Designing a minibinder for a CheW-like domain

This site on a CheW-like domain-containing protein from Armatimonadota posed a problem of mixed chemistry. Built mostly from strands, it set greasy side chains and exposed backbone among arginines and other charged residues. A binder had to cover the nonpolar parts while offering the polar groups something in place of water.

The target sequence: MADNKYVIFKLGSERYGLPIESVERILPAQAVTKIPKTPKMLLGVFELRGTTIPTIDARIRFEMPEVDDSRNFVVILTDAGRCALRVDYVDGIQTFDEEQVDEKTSILEDRNDEMLAGIGKDGDVLTVLLNPSHVVPKNLKGKIAAAA

The starting design, a helical minibinder of 93 residues: DREEFRRILRRLLSNPEGRERLASLRPEFRRAGFADEIIDRLMTRLIFFAIRPDEEDFEEAFDDLMDVAGEMDSDEYRHFFNLLRELAEEAEQ

In silico complex, binder last:
């Protein structure tokens, strides 16, 4: 049986979940080395144990207003390689059983966004569950792979 | 003290309930009056422990956690230690 556990992070008042098996490390936010002539959401790279990790800003990726006090990097494994997602902060872990996940809502019907895996429900608290391989936009996958 | 922290943390990480409790401590730290910056650094390490309890990652993360603890004042440190000890005792039931 799948673990159904998610790492929960926040962007403002919004809750997002990444499958626990896709999260390799949680780090404090840190300075990155910028890569010239890349989209704004690709903040740059940093080094972790001898490996270069490209970093994407989650607020920019999700078209939310930027902040200057994001507190965490979440290092995830994607089909393009390892990537860090800069988020406001990581809030904890949570299990969503199949009955708590709404994959077929009309809210998701017309979206061209493959990033969403579903909505996790816990009473009246909703969490946007993400597909880690689609968090990286297609146009950046080459740059993510090259940095690895 | 450092060794006692290690023992308590290892006990909590030995089962899923202990790991989940560790990952849920943010409200407790807020109620205890910890500074937000300290809370974020604590939770960063505690949630990582909960998702990756493997031994190879443990010592590095533990050292990082103890660095955060070293920045606390006496009351914060005592509260943090007591909270973990209480959780470990509850997990033994």
């Amino acid at each position: 049986m799948a673990d159904n556990k998610y790492v929960i992070f926040k962007l403002g008042s919004e809750r997002y979940g990444l499958p626990i098996e896709s999260v390799e490390r949680i780090l404090p936010a840190q300075a990155v080395t910028k890569i010239p002539k890349t989209p704004k959401m690709l903040l740059g790279v940093f080094e972790l144990r001898g490996t270069t990790i490209p970093t994407i800003d989650a607020r920019i990726r999700f078209e939310m207003p930027e902040v200057d006090d994001s507190r965490n990097f979440v290092v995830i494994l994607t089909d393009a390689g390892r990537c860090a997602l800069r988020v406001d902060y990581v809030d904890g872990i949570q299990t969503f059983d199949e009955e708590q996940v709404d994959e077929k809502t009309s809210i998701l019907e017309d979206r061209n966004d493959e990033m969403l895996a579903g909505i996790g429900k816990d009473g009246d608290v909703l969490t946007v569950l993400l597909n880690p391989s689609h968090v990286v936009p297609k146009n950046l996958k080459g740059k993510i792979a090259a940095a690895a | 003290d450092r060794e006692e922290f290690r023992r308590i943390l290892r006990r909590l990480l030995s089962n899923p309930e202990g790991r989940e409790r560790l990952a849920s401590l943010r409200p407790e730290f807020r109620r205890a009056g910890f500074a937000d910056e300290i809370i974020d650094r604590l939770m960063t390490r505690l949630i990582f422990f909960a998702i990756r309890p493997d031994e190879e990652d443990f010592e590095e993360a533990f050292d990082d956690l103890m660095d955060v603890a070293g920045e606390m004042d006496s009351d914060e440190y005592r509260h943090f230690f007591n909270l973990l000890r209480e959780l470990a005792e509850e997990a033994e039931q």

All structures and binding effects described here were computed, not measured in a laboratory. Each candidate added mutations to the working design, the best binder so far, and was compared with it.

The first candidate, E20D+T44G, reduced predicted binding and was dropped. The binder's T44 had rested against target I26 and L27 and hydrogen-bonded to N72, whereas glycine, with no side chain, only grazed I26. D20 gained a salt bridge to target K5, apparently too little compensation.

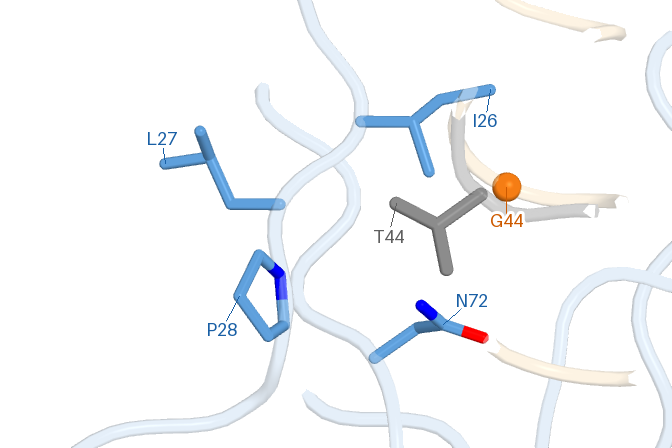
T44G beside target I26, L27, P28 and N72, with the old side chain in gray, the new residue in orange and target residues in blue. Dashes in these pictures mark polar contacts in a single prediction; a bond that most other predictions lack is treated as absent in the text.

A23L+I47V was expected to be a much weaker binder and was set aside. In helix 2, A23 had sat against target I93, while I47 in helix 3 had covered target I26, V90 and G92. The candidate could not be placed reliably on the target. Leucine may have been too large for alanine's space, though this pair alone could not show that.

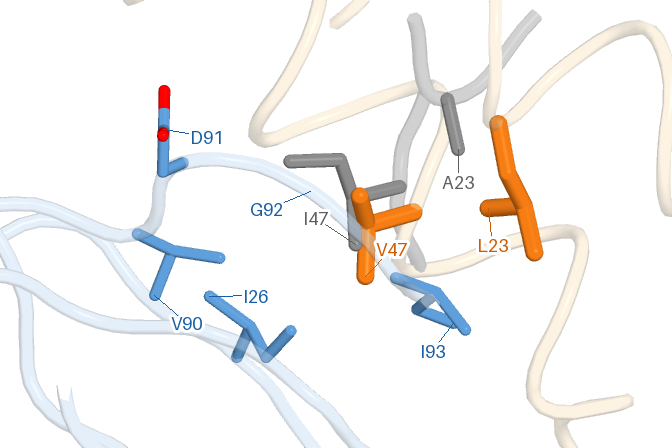
I47V and A23L with target I26, V90, D91, G92 and I93.

With D40N+I47V, predicted binding improved, and this became the working design. N40 still lay against target R71 but gave up aspartate's salt bridge. V47, though smaller than isoleucine, kept the old contacts and added target I93, perhaps by settling more snugly. Neither mutation could claim the gain alone, but valine's presence here made A23L the likelier cause of the previous loss.

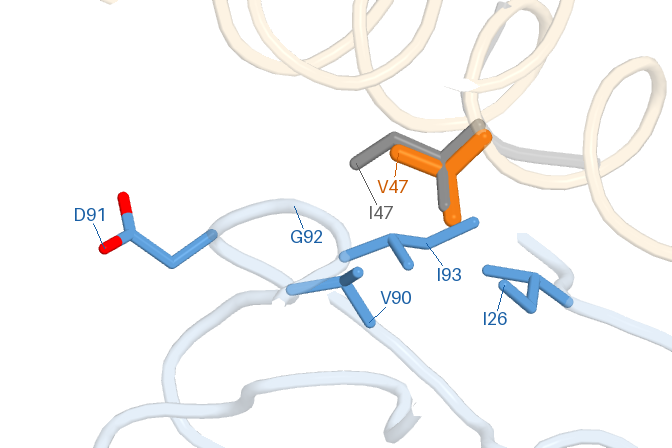
I47V with target I26, V90, D91, G92 and I93.

R52L+E60R sharply reduced predicted binding and was not kept. From a binder loop, R52 had hydrogen-bonded to the backbone of target I20 and V23. Leucine's side chain cannot do that, and it found no lasting contact. In helix 4, R60 replaced a salt bridge to target R49 with a probably repulsive meeting of positive charges.

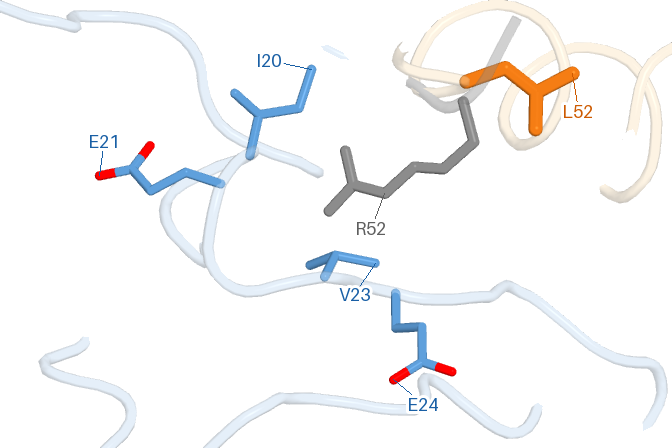
R52L near target I20, E21, V23 and E24.

R26W+E60R was also expected to be a far weaker binder, and the working design stayed. The binder's R26 had leaned on target Y89, hydrogen-bonded to the V90 backbone and formed a salt bridge with D91. Tryptophan offers bulk without that charge or flexibility. No dependable bound structure emerged, however, and the charge reversal at position 60 could have shared the blame.

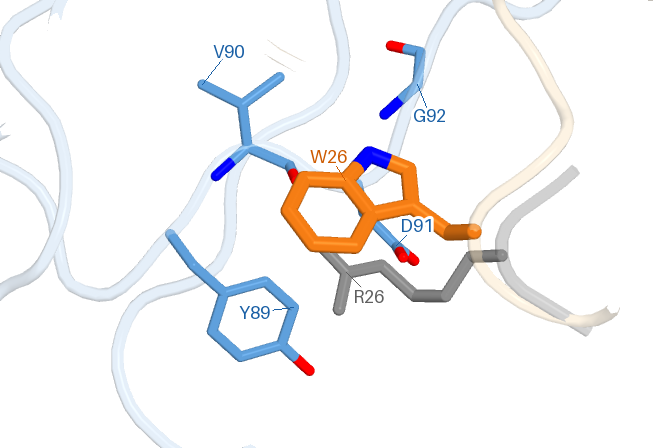
R26W with target Y89, V90, D91 and G92.

For D57Y+E60Q, predicted binding fell steeply, so the pair was discarded. The binder's loop residue D57 had formed salt bridges with target R25 and R49. Tyrosine lay against both and hydrogen-bonded to R49, while Q60 lost its hold on that arginine. The new contacts apparently could not make up for neutralizing both acids.

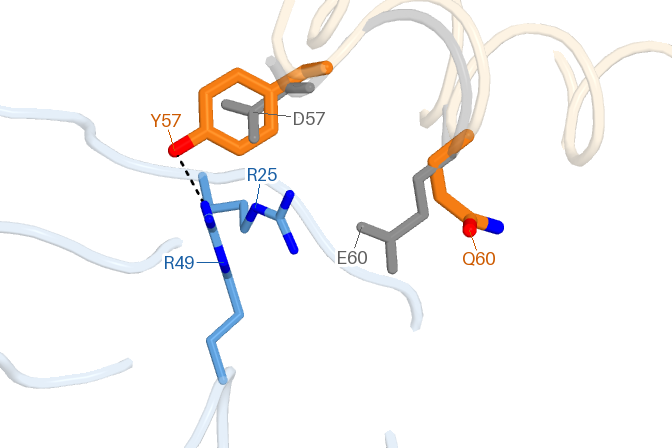
D57Y and E60Q with target R25 and R49.

M43W+R52Y greatly reduced predicted binding and went no further. The binder's M43 had only brushed target V90 and D91, and R52 had supplied hydrogen bonds to the target backbone. Two large rings may have crowded the interface, but the modelled complex was too uncertain to tell.

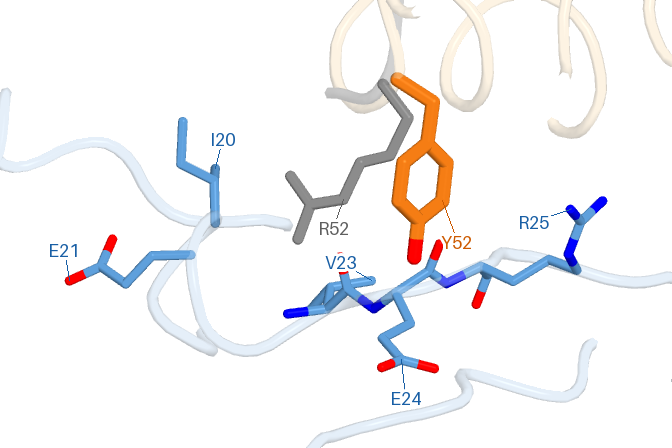
R52Y, laid onto the earlier design's pose, with target I20, E21, V23, E24 and R25.

F48L+D57N left predicted binding essentially unchanged and was not adopted. In helix 3, L48 rested against target R25 as phenylalanine had, suggesting the ring was dispensable. N57 traded salt bridges for hydrogen bonds to target R25 and R49. The binder's E60 picked up a salt bridge to R25, and its A23 and R26 gained hydrogen bonds to the target backbone, which may have offset the lost charge.

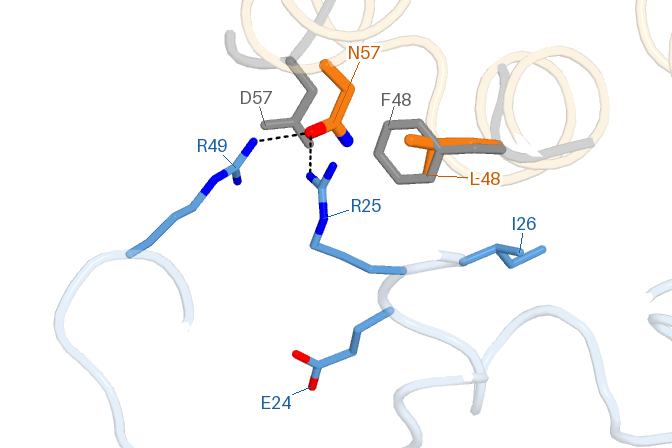
D57N and F48L with target E24, R25, I26 and R49.

E37L+R52Y was expected to be a weaker binder and was left behind. L37 in helix 3 only skimmed target R71, like the glutamate before it, while Y52 lost arginine's hydrogen bonds and held nothing consistently. Predicted binding dropped despite new contacts from binder T44 to target P28 and binder E56 to target R49, hinting again that arginine mattered at position 52.

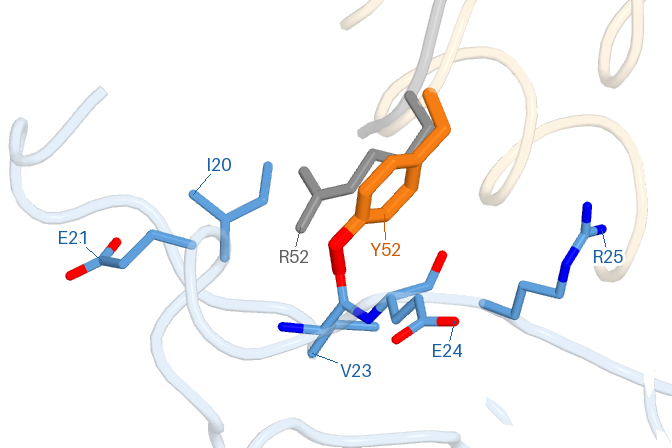
R52Y near target I20, E21, V23, E24 and R25.

With E37Q+T44H, predicted binding was heavily reduced, and neither mutation was kept. There was no trustworthy complex to inspect. Since E37 had hardly reached target R71, suspicion fell on histidine, whose ring may not have fitted threonine's place among target I26, L27 and N72.

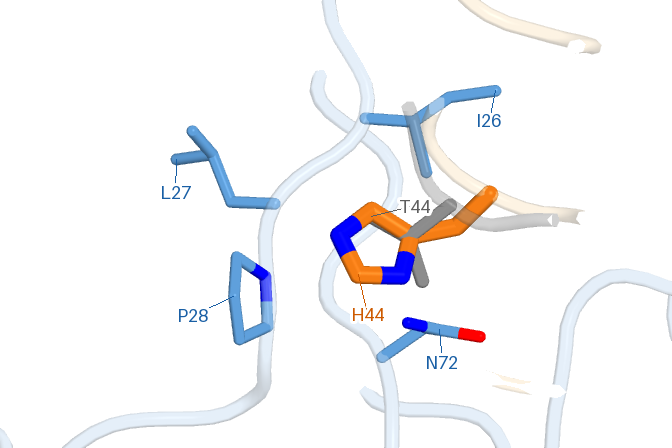
T44H with target I26, L27, P28 and N72.

E37D+F48E improved predicted binding and became the working design. D37, although shorter than glutamate, formed a salt bridge with target R71. E48 kept phenylalanine's contact with target R25 and added a salt bridge to it, plus a hydrogen bond to the I26 backbone. Both acids thus met arginines, a plausible source of the gain. Nearby, binder D57 lost its bridge to R25, and binder R52 released the V23 backbone and lay against R25 despite their shared charge.

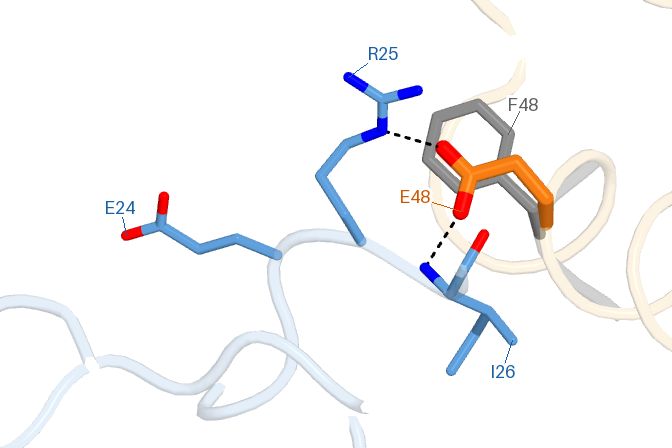
F48E with target E24, R25 and I26.

S24N+E48D was expected to be a stronger binder still, and it took over as the working design. In helix 2, S24 had scarcely met target I93, but the longer asparagine hydrogen-bonded to its backbone. D48 preserved glutamate's interactions and also nestled against target I26. These gains seemingly outweighed the losses, which included hydrogen bonds from binder A23 to target I93 and binder E20 to target T95.

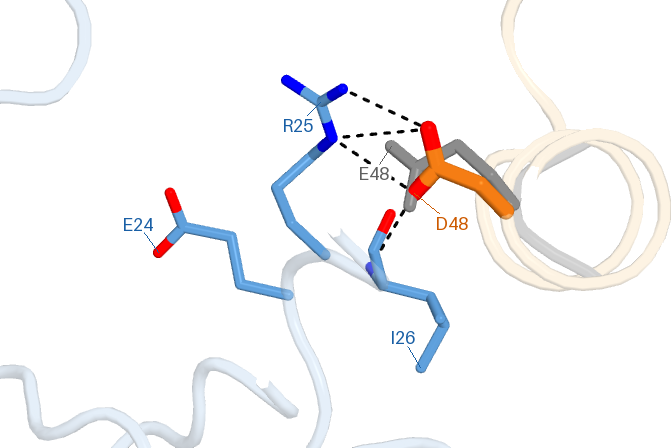
E48D with target E24, R25 and I26.

D48E+D64Y made no real difference to predicted binding and was not carried forward. E48 made the same contacts as aspartate, and position 64 in helix 4 stayed clear of the target before and after. Binder R52 returned from target R25 to the V23 backbone, while binder D57 lost its bridge to target R49. Either acid seemed to suit position 48, suggesting that N24 had contributed to the preceding gain.

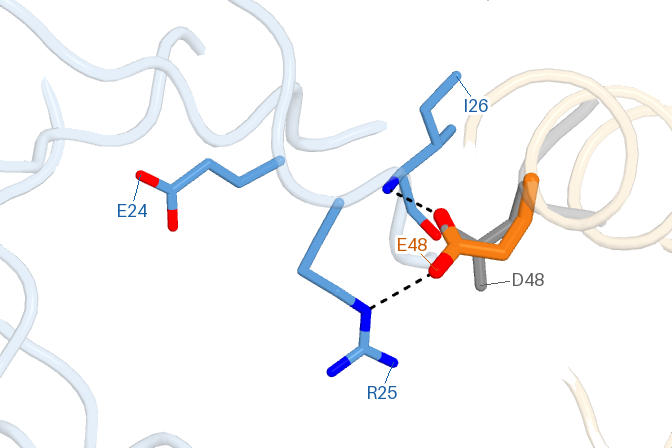
D48E with target E24, R25 and I26.

T44S+E60R reduced predicted binding and was dropped. Without threonine's methyl group, S44 made only glancing contact with target I26 and N72, giving up L27, P28 and the hydrogen bond. Binder V47 also slipped off I26. R60 brought positive charge near target R25 and R49, so both poorer packing and repulsion could have contributed.

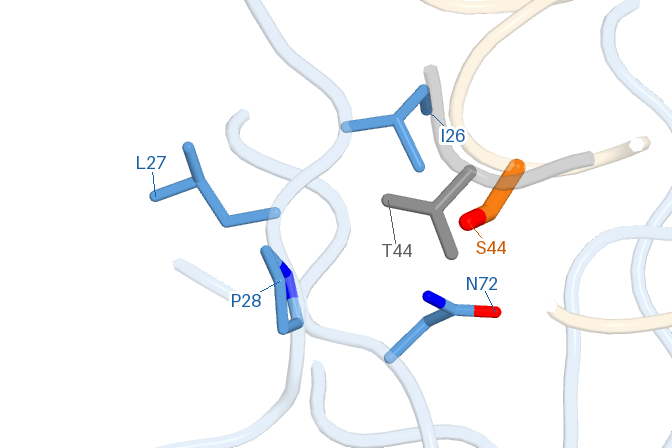
T44S with target I26, L27, P28 and N72.

For E20D+E60D, predicted binding was about the same, so the working design stood. The binder's E20 by now formed a salt bridge with target K5, and D20 kept it, which pointed to glycine as the problem in the first candidate. D60 fell almost out of reach of target R49. Losing that bridge cost little, so keeping a negative charge nearby may have been enough.

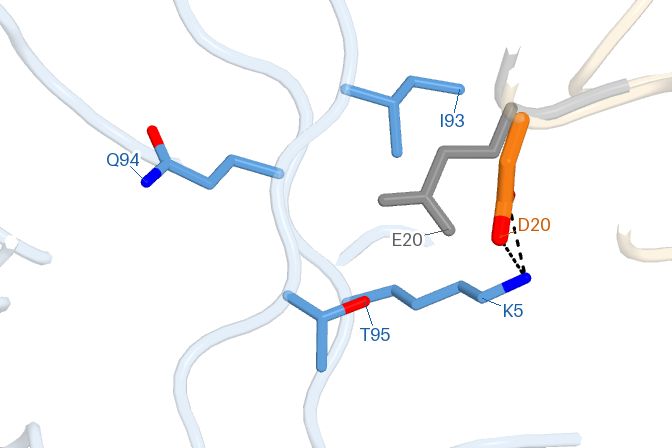
E20D with target K5, I93, Q94 and T95.

The best design overall was the one reached with S24N+E48D, carrying S24N+E37D+D40N+I47V+F48D relative to the start. It was expected to be a much stronger binder than the starting design, and its interface was modelled with confidence.

The final sequence: DREEFRRILRRLLSNPEGRERLANLRPEFRRAGFADDIINRLMTRLVDFAIRPDEEDFEEAFDDLMDVAGEMDSDEYRHFFNLLRELAEEAEQ

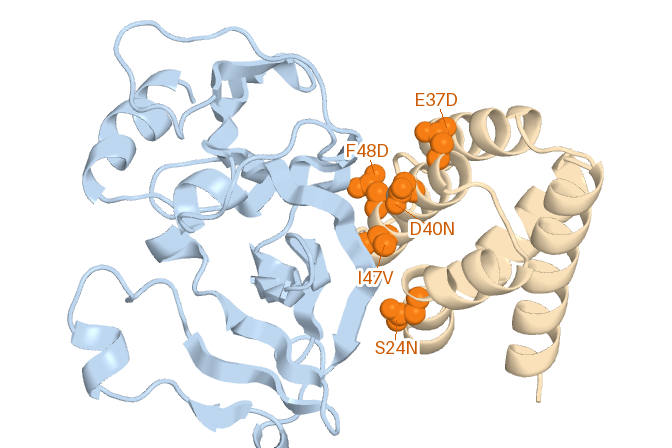
The final complex, with the target in pale blue, the binder in pale orange and side chains that differ from the start as orange spheres.

The predictions favored a core of modest side chains: binder A23 against target I93, V47 against I26, V90 and I93, and T44 against I26, L27 and P28 with a hydrogen bond to N72. Binder I51, never varied, covered target I20, V23, R25 and I26. Polar partners for the target backbone came from asparagine at binder position 24 and arginine at 26, which also paired with target D91. Arginine was favored at 52 as well, although its final contacts did not explain why.

Around that core, the predictions favored acids facing the target's positive charges: binder position 48 at R25, 37 at R71, 57 and 60 near R49, and 20 at K5. Not every salt bridge seemed necessary, since asparagine served at 40 and was tolerated at 57. With the caveat that mutations always came in pairs, the changes to avoid were shrinking T44, replacing R52, putting arginine at 60, neutralizing 57 and 60 together, and introducing leucine at 23 or bulky rings at 26, 43 or 44.